# Mutating a nanobody against ribosomal protein bS6

The target was bacterial small ribosomal subunit protein bS6: MAKVTANYEVVYIVDPAQGEESIAAMVAKFKALAEQHGSAVEVEEWGARKLAYPINYKNDGYYVLMTFTSGPEFPKELDRVLGITEGVMRSMIVCKGE

The starting binder was this nanobody: EVQLLESGGGEVQPGGSLRLSCAASGFTFSTYIMSWYRQAPGKQREWVSTIDHRGNTEYAESVKGRFTISRDNAKNTLYLQMSSLRAEDTAVYYCAKLDYYRGRGELGIPYYWGQGTLVTVKP

Computed backbone of the complex, before any changes:
């Protein structure tokens, strides 16, 4: 039988110009979303870093790593929400294992 | 194991065009941010262009308007369409898979690189 759940990892990059309160609210929002649809949610804030490449002429981004366990539909929804969230510059979701 | 195999390089006259390809395997290509880099003789490797999984692109100023990055997720292939080529575009071009390491003590985007394909624009 195919697995219902898998381990996922998302890195998303937030525009640091939003300020600390806005960034914290965003991190809390995505953490809560993952807690609603999955389990084993962990967040590591890597902080402001030089981007590997410029995004919209910006050279810095605020990096956040979040890991979680869920079924396959939640990563699709998370990707959609990250893609429409103002201030999220880039994101990448990978499946750890499968 | 991650593999990135570039092709399509060659000699071309100034103003000419080339299309580079990068065949990817060993990872779920469609979910990763992919880049092209290049290295001219005696210079450091420099970023050329990036495309994310949603199709958003970024270009170095030196190539903007002349190069187009694209991907075909069904074929696990990254492309770089180059036009209006100039002598300064002469370099080995590398396909790169962007990745993120945690726990290594230093933050950055580690790259997996292909072996490269040589583009020579004749003077």
């Amino acid at each position: 039988m195919a697995k219902v759940t898998a381990n996922y990892e998302v890195v998303y990059i937030v525009d640091p110009a939003q300020g600390e309160e806005s960034i914290a609210a965003m991190v809390a929002k995505f953490k809560a979303l993952a807690e609603q649809h999955g389990s084993a949610v962990e967040v590591e804030e890597w902080g402001a870093r030089k981007l590997a490449y410029p995004i919209n002429y910006k050279n810095d981004g605020y990096y956040v790593l979040m890991t979680f366990t869920s079924g396959p539909e939640f990563p699709k929804e998370l990707d959609r929400v990250l893609g429409i969230t103002e201030g999220v510059m880039r994101s990448m979701i990978v499946c750890k294992g499968e | 194991e991650v593999q990135l195999l570039e092709s399509g390089g060659g000699e071309v006259q100034p103003g000419g065009s080339l299309r580079l390809s990068c065949a990817a395997s060993g990872f779920t290509f469609s979910t990763y941010i992919m880049s092209w880099y290049r290295q001219a003789p005696g210079k450091q490797r420099e970023w050329v262009s990036t495309i994310d999984h949603r199709g958003n692109t970024e270009y170095a100023e030196s190539v903007k308007g002349r190069f187009t990055i694209s991907r075909d997720n069904a074929k696990n292939t990254l492309y770089l369409q180059m036009s209006s080529l100039r002598a300064e575009d002469t370099a080995v071009y590398y396909c790169a898979k962007l990745d993120y390491y945690r726990g290594r003590g230093e933050l950055g985007i580690p790259y997996y690189w292909g072996q490269g394909t040589l583009v020579t624009v004749k003077p």

The site spanned the target's strands and neighbouring loops and reached one helix. The nanobody's CDR3 loop laid Tyr100 against target Val11, Trp46, Tyr63 and Met92, while CDR1 covered target Met92 and Val94. CDR2 paired charges with target Asp79 and Arg90, and the binder's framework Trp47 rested on target Tyr53 and Pro54.

All structures and effects on binding here came from a prediction model, so they are plausible guesses rather than measurements. Numbering is sequential along each chain, with no antibody scheme. Every mutation was in the binder, and each design was built on and compared with the baseline, the best design up to that point.

## Design 1: Ile33Val+Arg54Gln+Tyr111Phe

Predicted affinity fell sharply, and the nanobody could not be placed reliably. Binder Arg54 had formed a salt bridge with target Asp79 and hydrogen bonds to that residue's backbone and to target Ser91. Glutamine lacks the charge, and valine shortens a side chain that had leaned on target Met92. Either loss could have mattered.

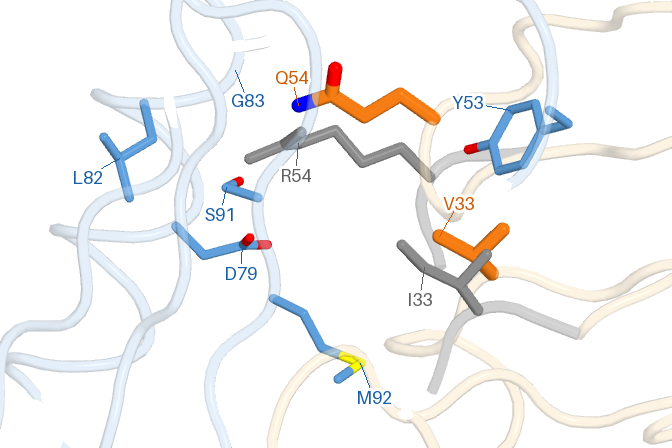
Arg54Gln and Ile33Val, with old side chains in gray and new in orange, near target Tyr53, Asp79, Ser91 and Met92 in blue. Here and below, any dashes link polar atoms that lie close in one sampled model; the description keeps to bonds found in a majority of the models.

## Design 2: Asp52Glu+Tyr101Glu+Arg102Ser

This design was predicted to bind far worse. Binder Glu52 kept the salt bridge to target Arg90, but Ser102 gave up arginine's bridges to target Glu9 and Glu44 and its packing against Leu65. Removing a positive charge while adding Glu101 beside this acidic patch probably made a poor electrostatic match.

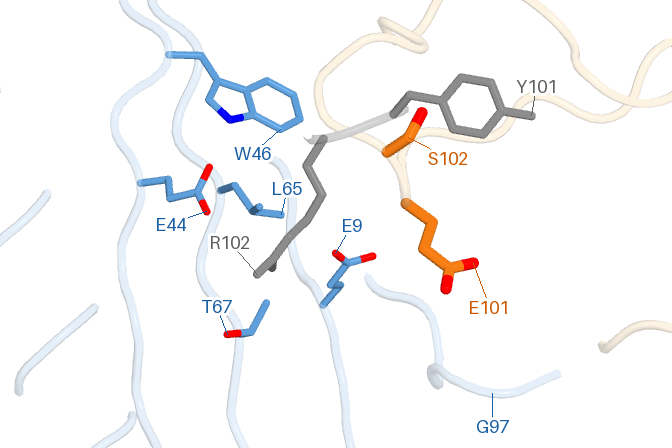
Arg102Ser and Tyr101Glu near target Glu9, Glu44, Trp46 and Leu65.

## Design 3: Thr31Ser+Gly108Glu

Predicted affinity was essentially unchanged, and the start remained the baseline. Binder Glu108 gained packing and a hydrogen bond with target Tyr53, while binder Glu58 lost its salt bridge to target Arg90, so gain and loss may have cancelled. Position 31 stayed peripheral.

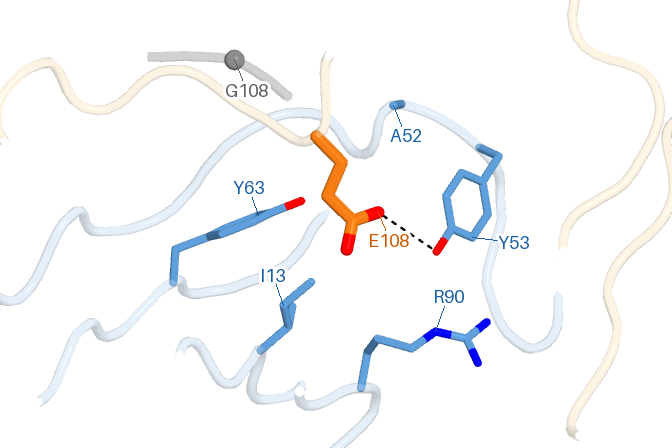
Gly108Glu near target Ala52, Tyr53 and Arg90, with the old binder superposed on the new pose.

## Design 4: Asp52Glu+Thr57Ile+Arg102Ser

The result was a steep fall in predicted affinity, with no dependable pose. Binder Thr57 had only grazed target Arg90. The other mutations were shared with design 2, casting suspicion on the longer acid at 52 or the missing arginine at 102 without separating them.

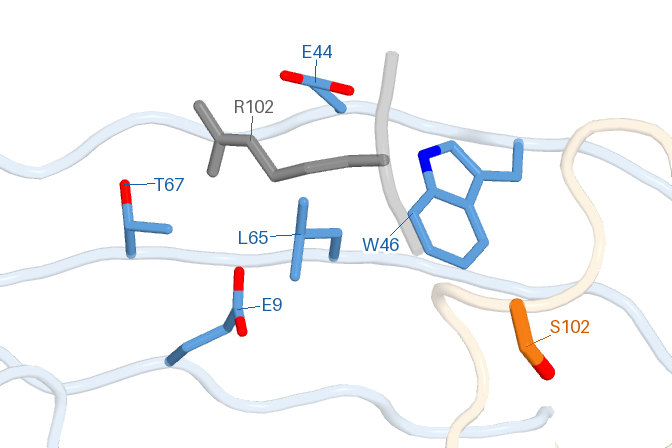
Arg102Ser near target Glu9, Glu44 and Leu65, with the variant laid onto the earlier pose.

## Design 5: Glu58Leu+Tyr111Leu

This pair was predicted to bind much worse, and its placement was uncertain. Binder Glu58 had lain against target Tyr53 and Ile55, hydrogen-bonded to the Asn56 backbone and paired with Arg90. Leucine can pack but cannot make those polar bonds. Binder Tyr111 had only brushed target Ala52, making it the less obvious suspect.

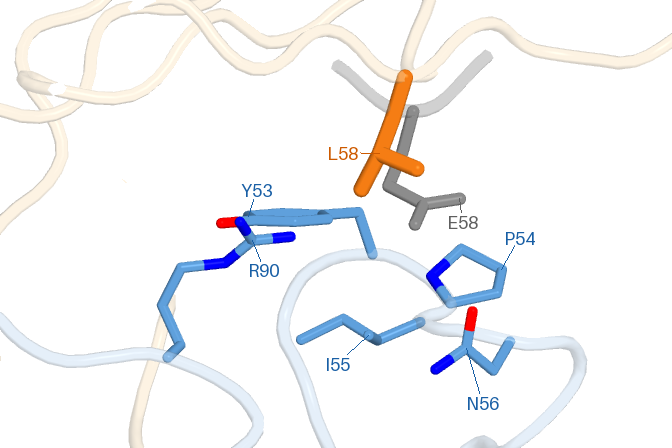
Glu58Leu beside target Tyr53, Ile55, Asn56 and Arg90.

## Design 6: Thr31Ile+Glu58Tyr+Ile109Val

Predicted affinity dropped far below the baseline, and no convincing complex emerged. Binder positions 31 and 109 had made little or no contact. The likelier trouble was a bulky, neutral ring at 58, where a carboxylate had linked target Asn56 and Arg90.

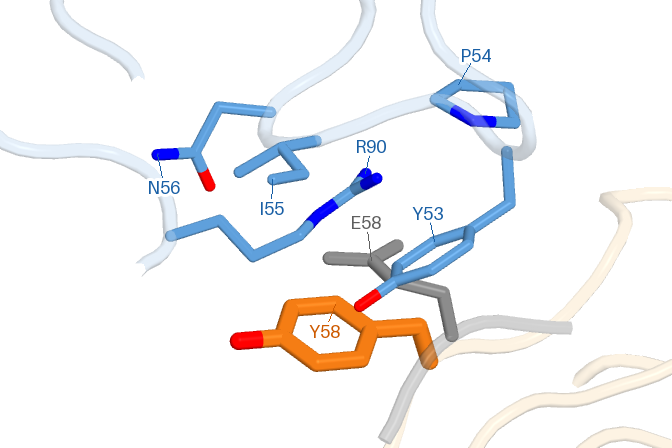
Glu58Tyr beside target Tyr53, Ile55, Asn56 and Arg90.

## Design 7: Arg54Val+Glu58Ile+Leu107Arg

The nanobody was predicted to bind far worse and found no reliable position. Branched hydrocarbons replaced the charged partners of target Asp79 and Arg90, while a charge replaced the leucine on target Trp46. With three contacts altered together, no single cause could be assigned.

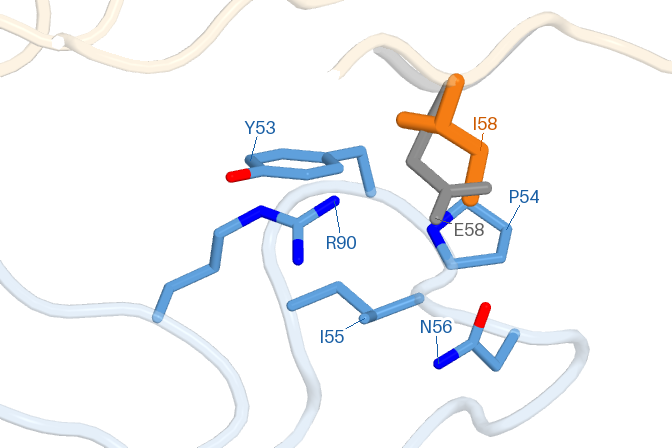
Glu58Ile near target Tyr53, Asn56 and Arg90, with the variant laid onto the earlier pose.

## Design 8: Tyr101Asp+Gly108His+Pro110Arg

Predicted affinity rose, and this became the baseline. None of the new side chains touched the target consistently, although binder Ile33 gained packing against target Tyr53. The contacts hardly explain the gain. Replacing a glycine and a proline may have changed the shapes available to CDR3.

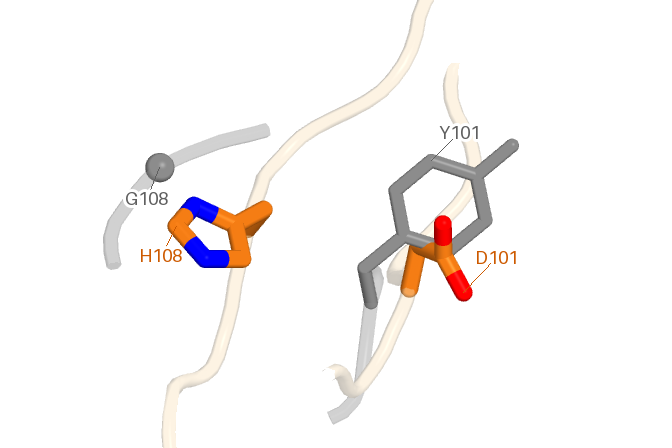
Tyr101Asp and Gly108His, with no target residue close enough to draw.

## Design 9: Ile33Tyr+Tyr100Leu

A large loss of predicted affinity followed, leaving no trustworthy pose. Binder Ile33 had fitted against target Tyr53 and Met92, where tyrosine may have been too big. Leucine at 100 offered less surface than the ring that had covered target Val11, Tyr63 and Met92.

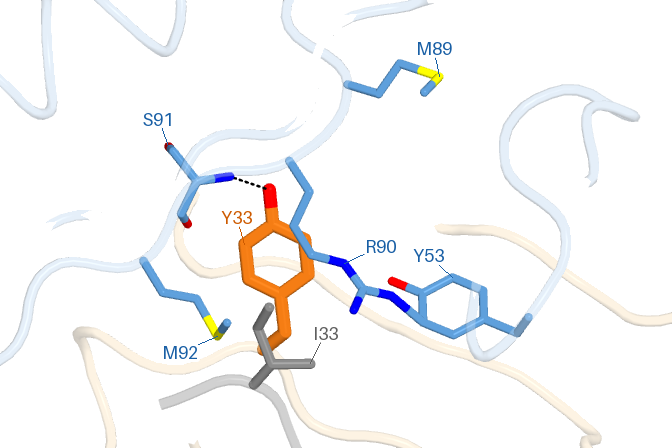
Ile33Tyr near target Tyr53, Arg90 and Met92.

## Design 10: Asp52Gly+Leu98Phe

This combination was predicted to bind much worse and could not be positioned with confidence. Glycine removed the carboxylate that had paired with target Arg90. Binder Leu98 had lightly touched target Ala52, Tyr53 and Met92, and phenylalanine may have crowded that space.

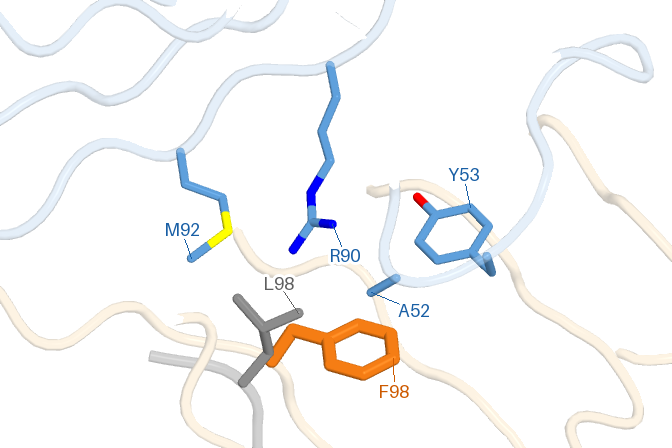
Leu98Phe near target Ala52, Tyr53, Arg90 and Met92.

## Design 11: Leu107Tyr+Ile109Val

The nanobody was predicted to bind better, and both mutations were carried forward. Binder Leu107 had rested on target Trp46 and Tyr63, whereas Tyr107 lay along Lys50, Leu51 and Ala52. Binder Tyr100 gained target Ile13 and Trp46, and Val109 kept isoleucine's contact with target Ala52. Broader CDR3 packing plausibly accounted for the gain.

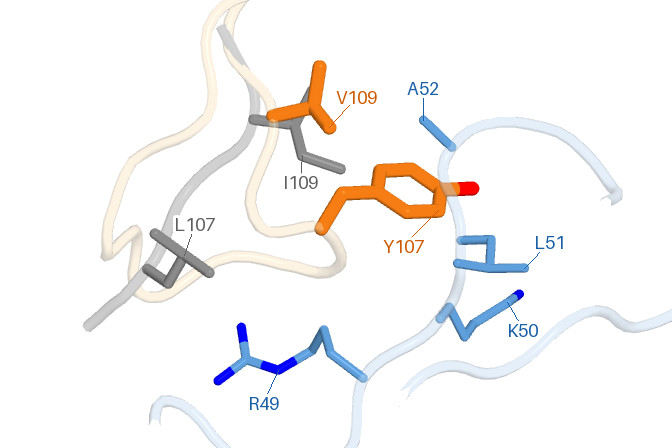
Leu107Tyr and Ile109Val by target Lys50, Leu51 and Ala52, with the old binder superposed on the new pose.

## Design 12: Asp52Thr+His53Tyr

Predicted affinity fell steeply, and the binding mode was unresolved. Threonine could not replace the charge facing target Arg90. Binder His53 had packed against and hydrogen-bonded to target Asp79, a geometry that the longer tyrosine may not have reproduced.

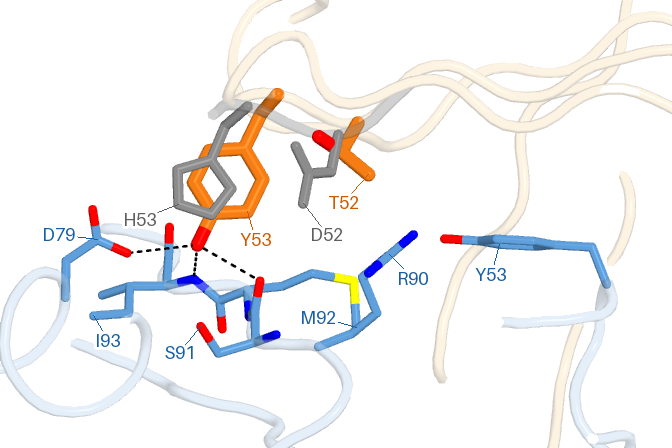
His53Tyr and Asp52Thr near target Asp79, Arg90 and Ser91.

## Design 13: Arg54Lys+Arg102Ser+Tyr107Leu

This design was predicted to bind far worse. Binder Lys54 still held target Asp79 but lost the hydrogen bond to Ser91, and binder Ser102 lost the bridge to target Glu44. Leucine at 107 returned to target Trp46 and Tyr63, while binder Tyr100 lost target Ile13 and Trp46. That reversal suggests position 107 influenced how Tyr100 sat.

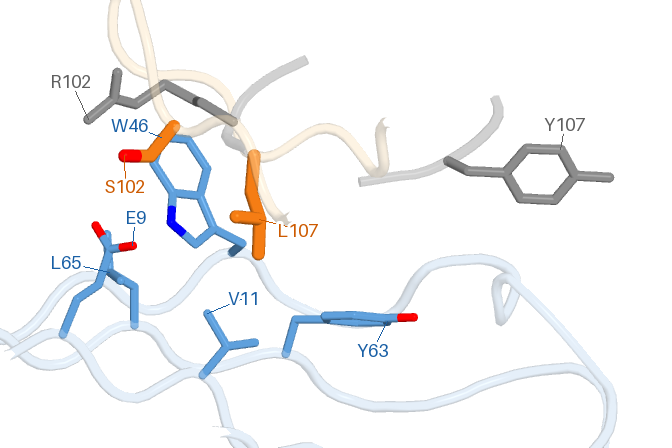
Tyr107Leu and Arg102Ser near target Glu9, Trp46 and Tyr63, with the old binder superposed on the new pose.

## Design 14: Thr28Ser+Arg54Asn+Tyr100His

Predicted affinity was much lower, with no credible pose. Histidine is smaller and more polar than the tyrosine that had spanned target Val11, Ile13, Trp46, Tyr63 and Met92, and asparagine cannot form a salt bridge with target Asp79. Both seem more disruptive than serine at 28, which retains the hydroxyl suited to threonine's partner, target Glu98.

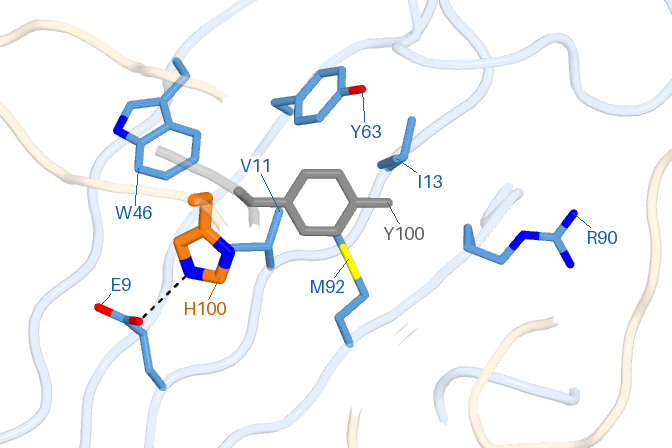
Tyr100His among target Val11, Ile13, Trp46, Tyr63 and Met92.

## Design 15: Thr28Arg+Arg104Tyr+Glu106Asp

These mutations raised predicted affinity and entered the baseline. Binder position 106 traded a salt bridge with target Lys50 for a backbone hydrogen bond to Arg49, and binder Tyr107 gained a backbone hydrogen bond to target Tyr63. Neither Arg28 nor Tyr104 of the binder made lasting contact, and the bond to target Glu98 disappeared. CDR3 may have seated better, though no mutation can be credited alone.

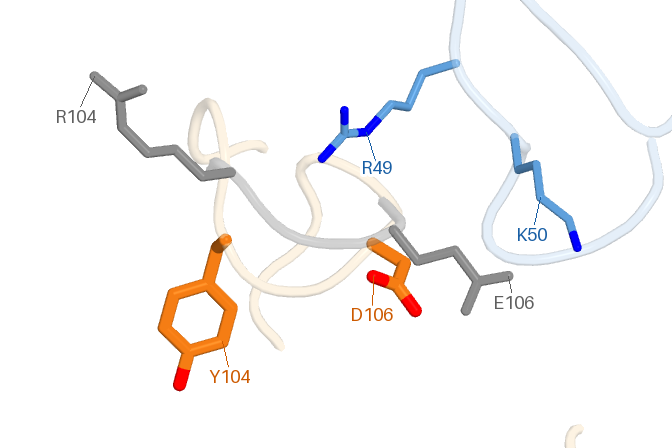
Glu106Asp and Arg104Tyr near target Arg49 and Lys50.

## Design 16: Tyr32Trp+Tyr100Phe+Gly105Tyr

Here predicted affinity fell a long way. Binder Trp32 still covered target Met92 and Val94, but Phe100 lost target Ile13. Binder positions 105 and 106 lost their backbone bonds to target Arg49, and Tyr107 came away from target Lys50 and Leu51. Glycine may have allowed a turn that tyrosine disfavoured, and the missing hydroxyl at 100 could also have contributed.

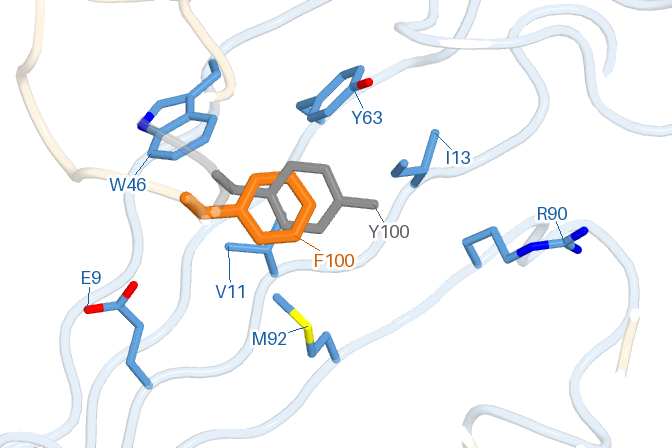
Tyr100Phe among target Val11, Ile13, Trp46, Tyr63 and Met92.

## Design 17: Arg28Thr+Thr31Asn+Val109Ile

The design was predicted to bind much worse. The mutated residues' own contacts explain little: 28 and 31 stayed marginal, and 109 still met target Ala52. Elsewhere, binder Tyr100, Gly105 and Tyr107 lost contacts with target Ile13, Arg49 and Leu51, respectively. The larger isoleucine may have nudged CDR3 out of place.

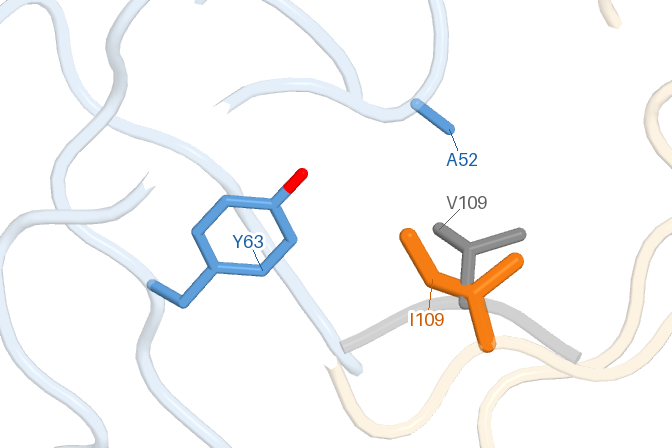
Val109Ile beside target Ala52 and Tyr63.

## Design 18: His53Asp+Tyr107Val+His108Tyr

Predicted affinity fell. Binder Asp53 put a negative charge beside target Asp79 in place of a hydrogen bond, and Val107 lost tyrosine's packing along target Lys50 to Ala52. Binder His108 had by now settled against target Trp46, Arg49 and Tyr63. Tyrosine kept those contacts and added a hydrogen bond to the Trp46 backbone, apparently too little to compensate.

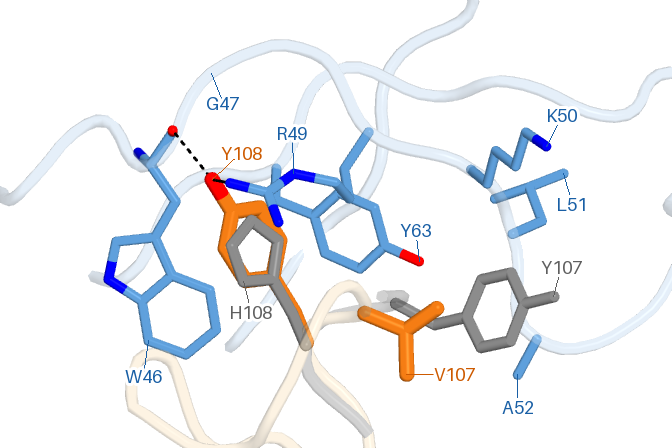
His108Tyr and Tyr107Val near target Trp46, Arg49, Lys50 and Tyr63.

## Design 19: Tyr32Ile+Thr50Ile+His53Thr

This trio was predicted to bind far worse, and no firm pose was found. It removed the ring over target Met92 and Val94, added bulk against target Tyr53 and shortened the side chain reaching target Asp79. Any of these could have spoiled the fit.

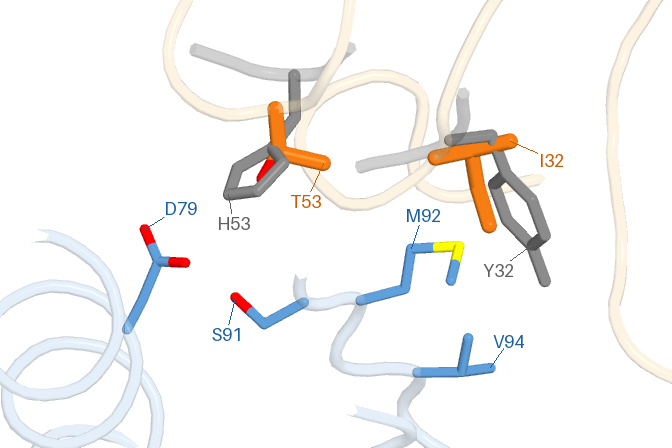
Tyr32Ile and His53Thr near target Asp79, Met92 and Val94.

## The resulting nanobody

Design 15 was the best overall and was predicted to bind far better than the start, with a confidently modelled interface. It combined the mutations of designs 8, 11 and 15, all in CDR3 except Thr28Arg.

Its sequence was: EVQLLESGGGEVQPGGSLRLSCAASGFRFSTYIMSWYRQAPGKQREWVSTIDHRGNTEYAESVKGRFTISRDNAKNTLYLQMSSLRAEDTAVYYCAKLDYDRGYGDYHVRYYWGQGTLVTVKP

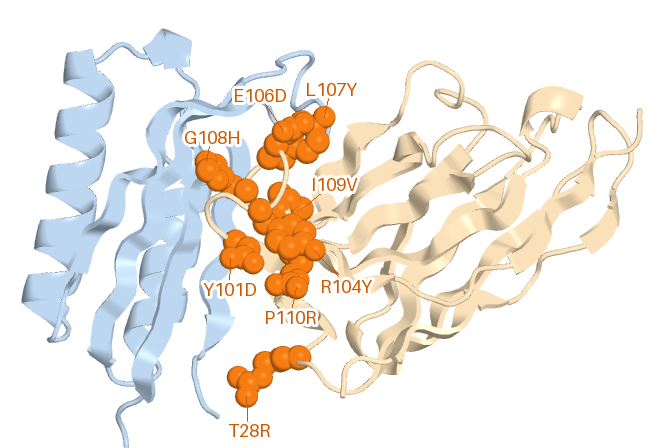
The final complex, with the target pale blue, the binder pale orange and side chains that differ from the start as orange spheres.

## What bS6 wants from a binder

Because mutations always came in groups, preferences at single positions are inferences. The predictions favoured keeping the binder's polar anchors: Asp52 facing target Arg90, His53 and Arg54 on target Asp79, Glu58 between target Asn56 and Arg90, and Arg102 beside target Glu44.

For packing, they favoured binder Tyr100 on the hydrophobic patch around target Val11 and Trp46, Tyr32 and Ile33 over target Met92, and Thr50 against target Tyr53 alongside the binder's never-mutated Trp47. The gains accompanied changes in CDR3, ending with Gly105 and Asp106 making backbone bonds to target Arg49, Tyr107 lying along target Lys50 to Ala52, a ring at 108 on target Trp46 and Tyr63, and a compact Val109 on target Ala52.

The predictions argued against removing the anchoring charges, placing an acid beside target Asp79, shrinking the tyrosines at binder positions 100 and 107, or adding bulk at 105 and 109. Even designs with conservative anchor swaps fared badly, so they favoured leaving CDR2 intact and varying CDR3 around a preserved Tyr100 and Arg102.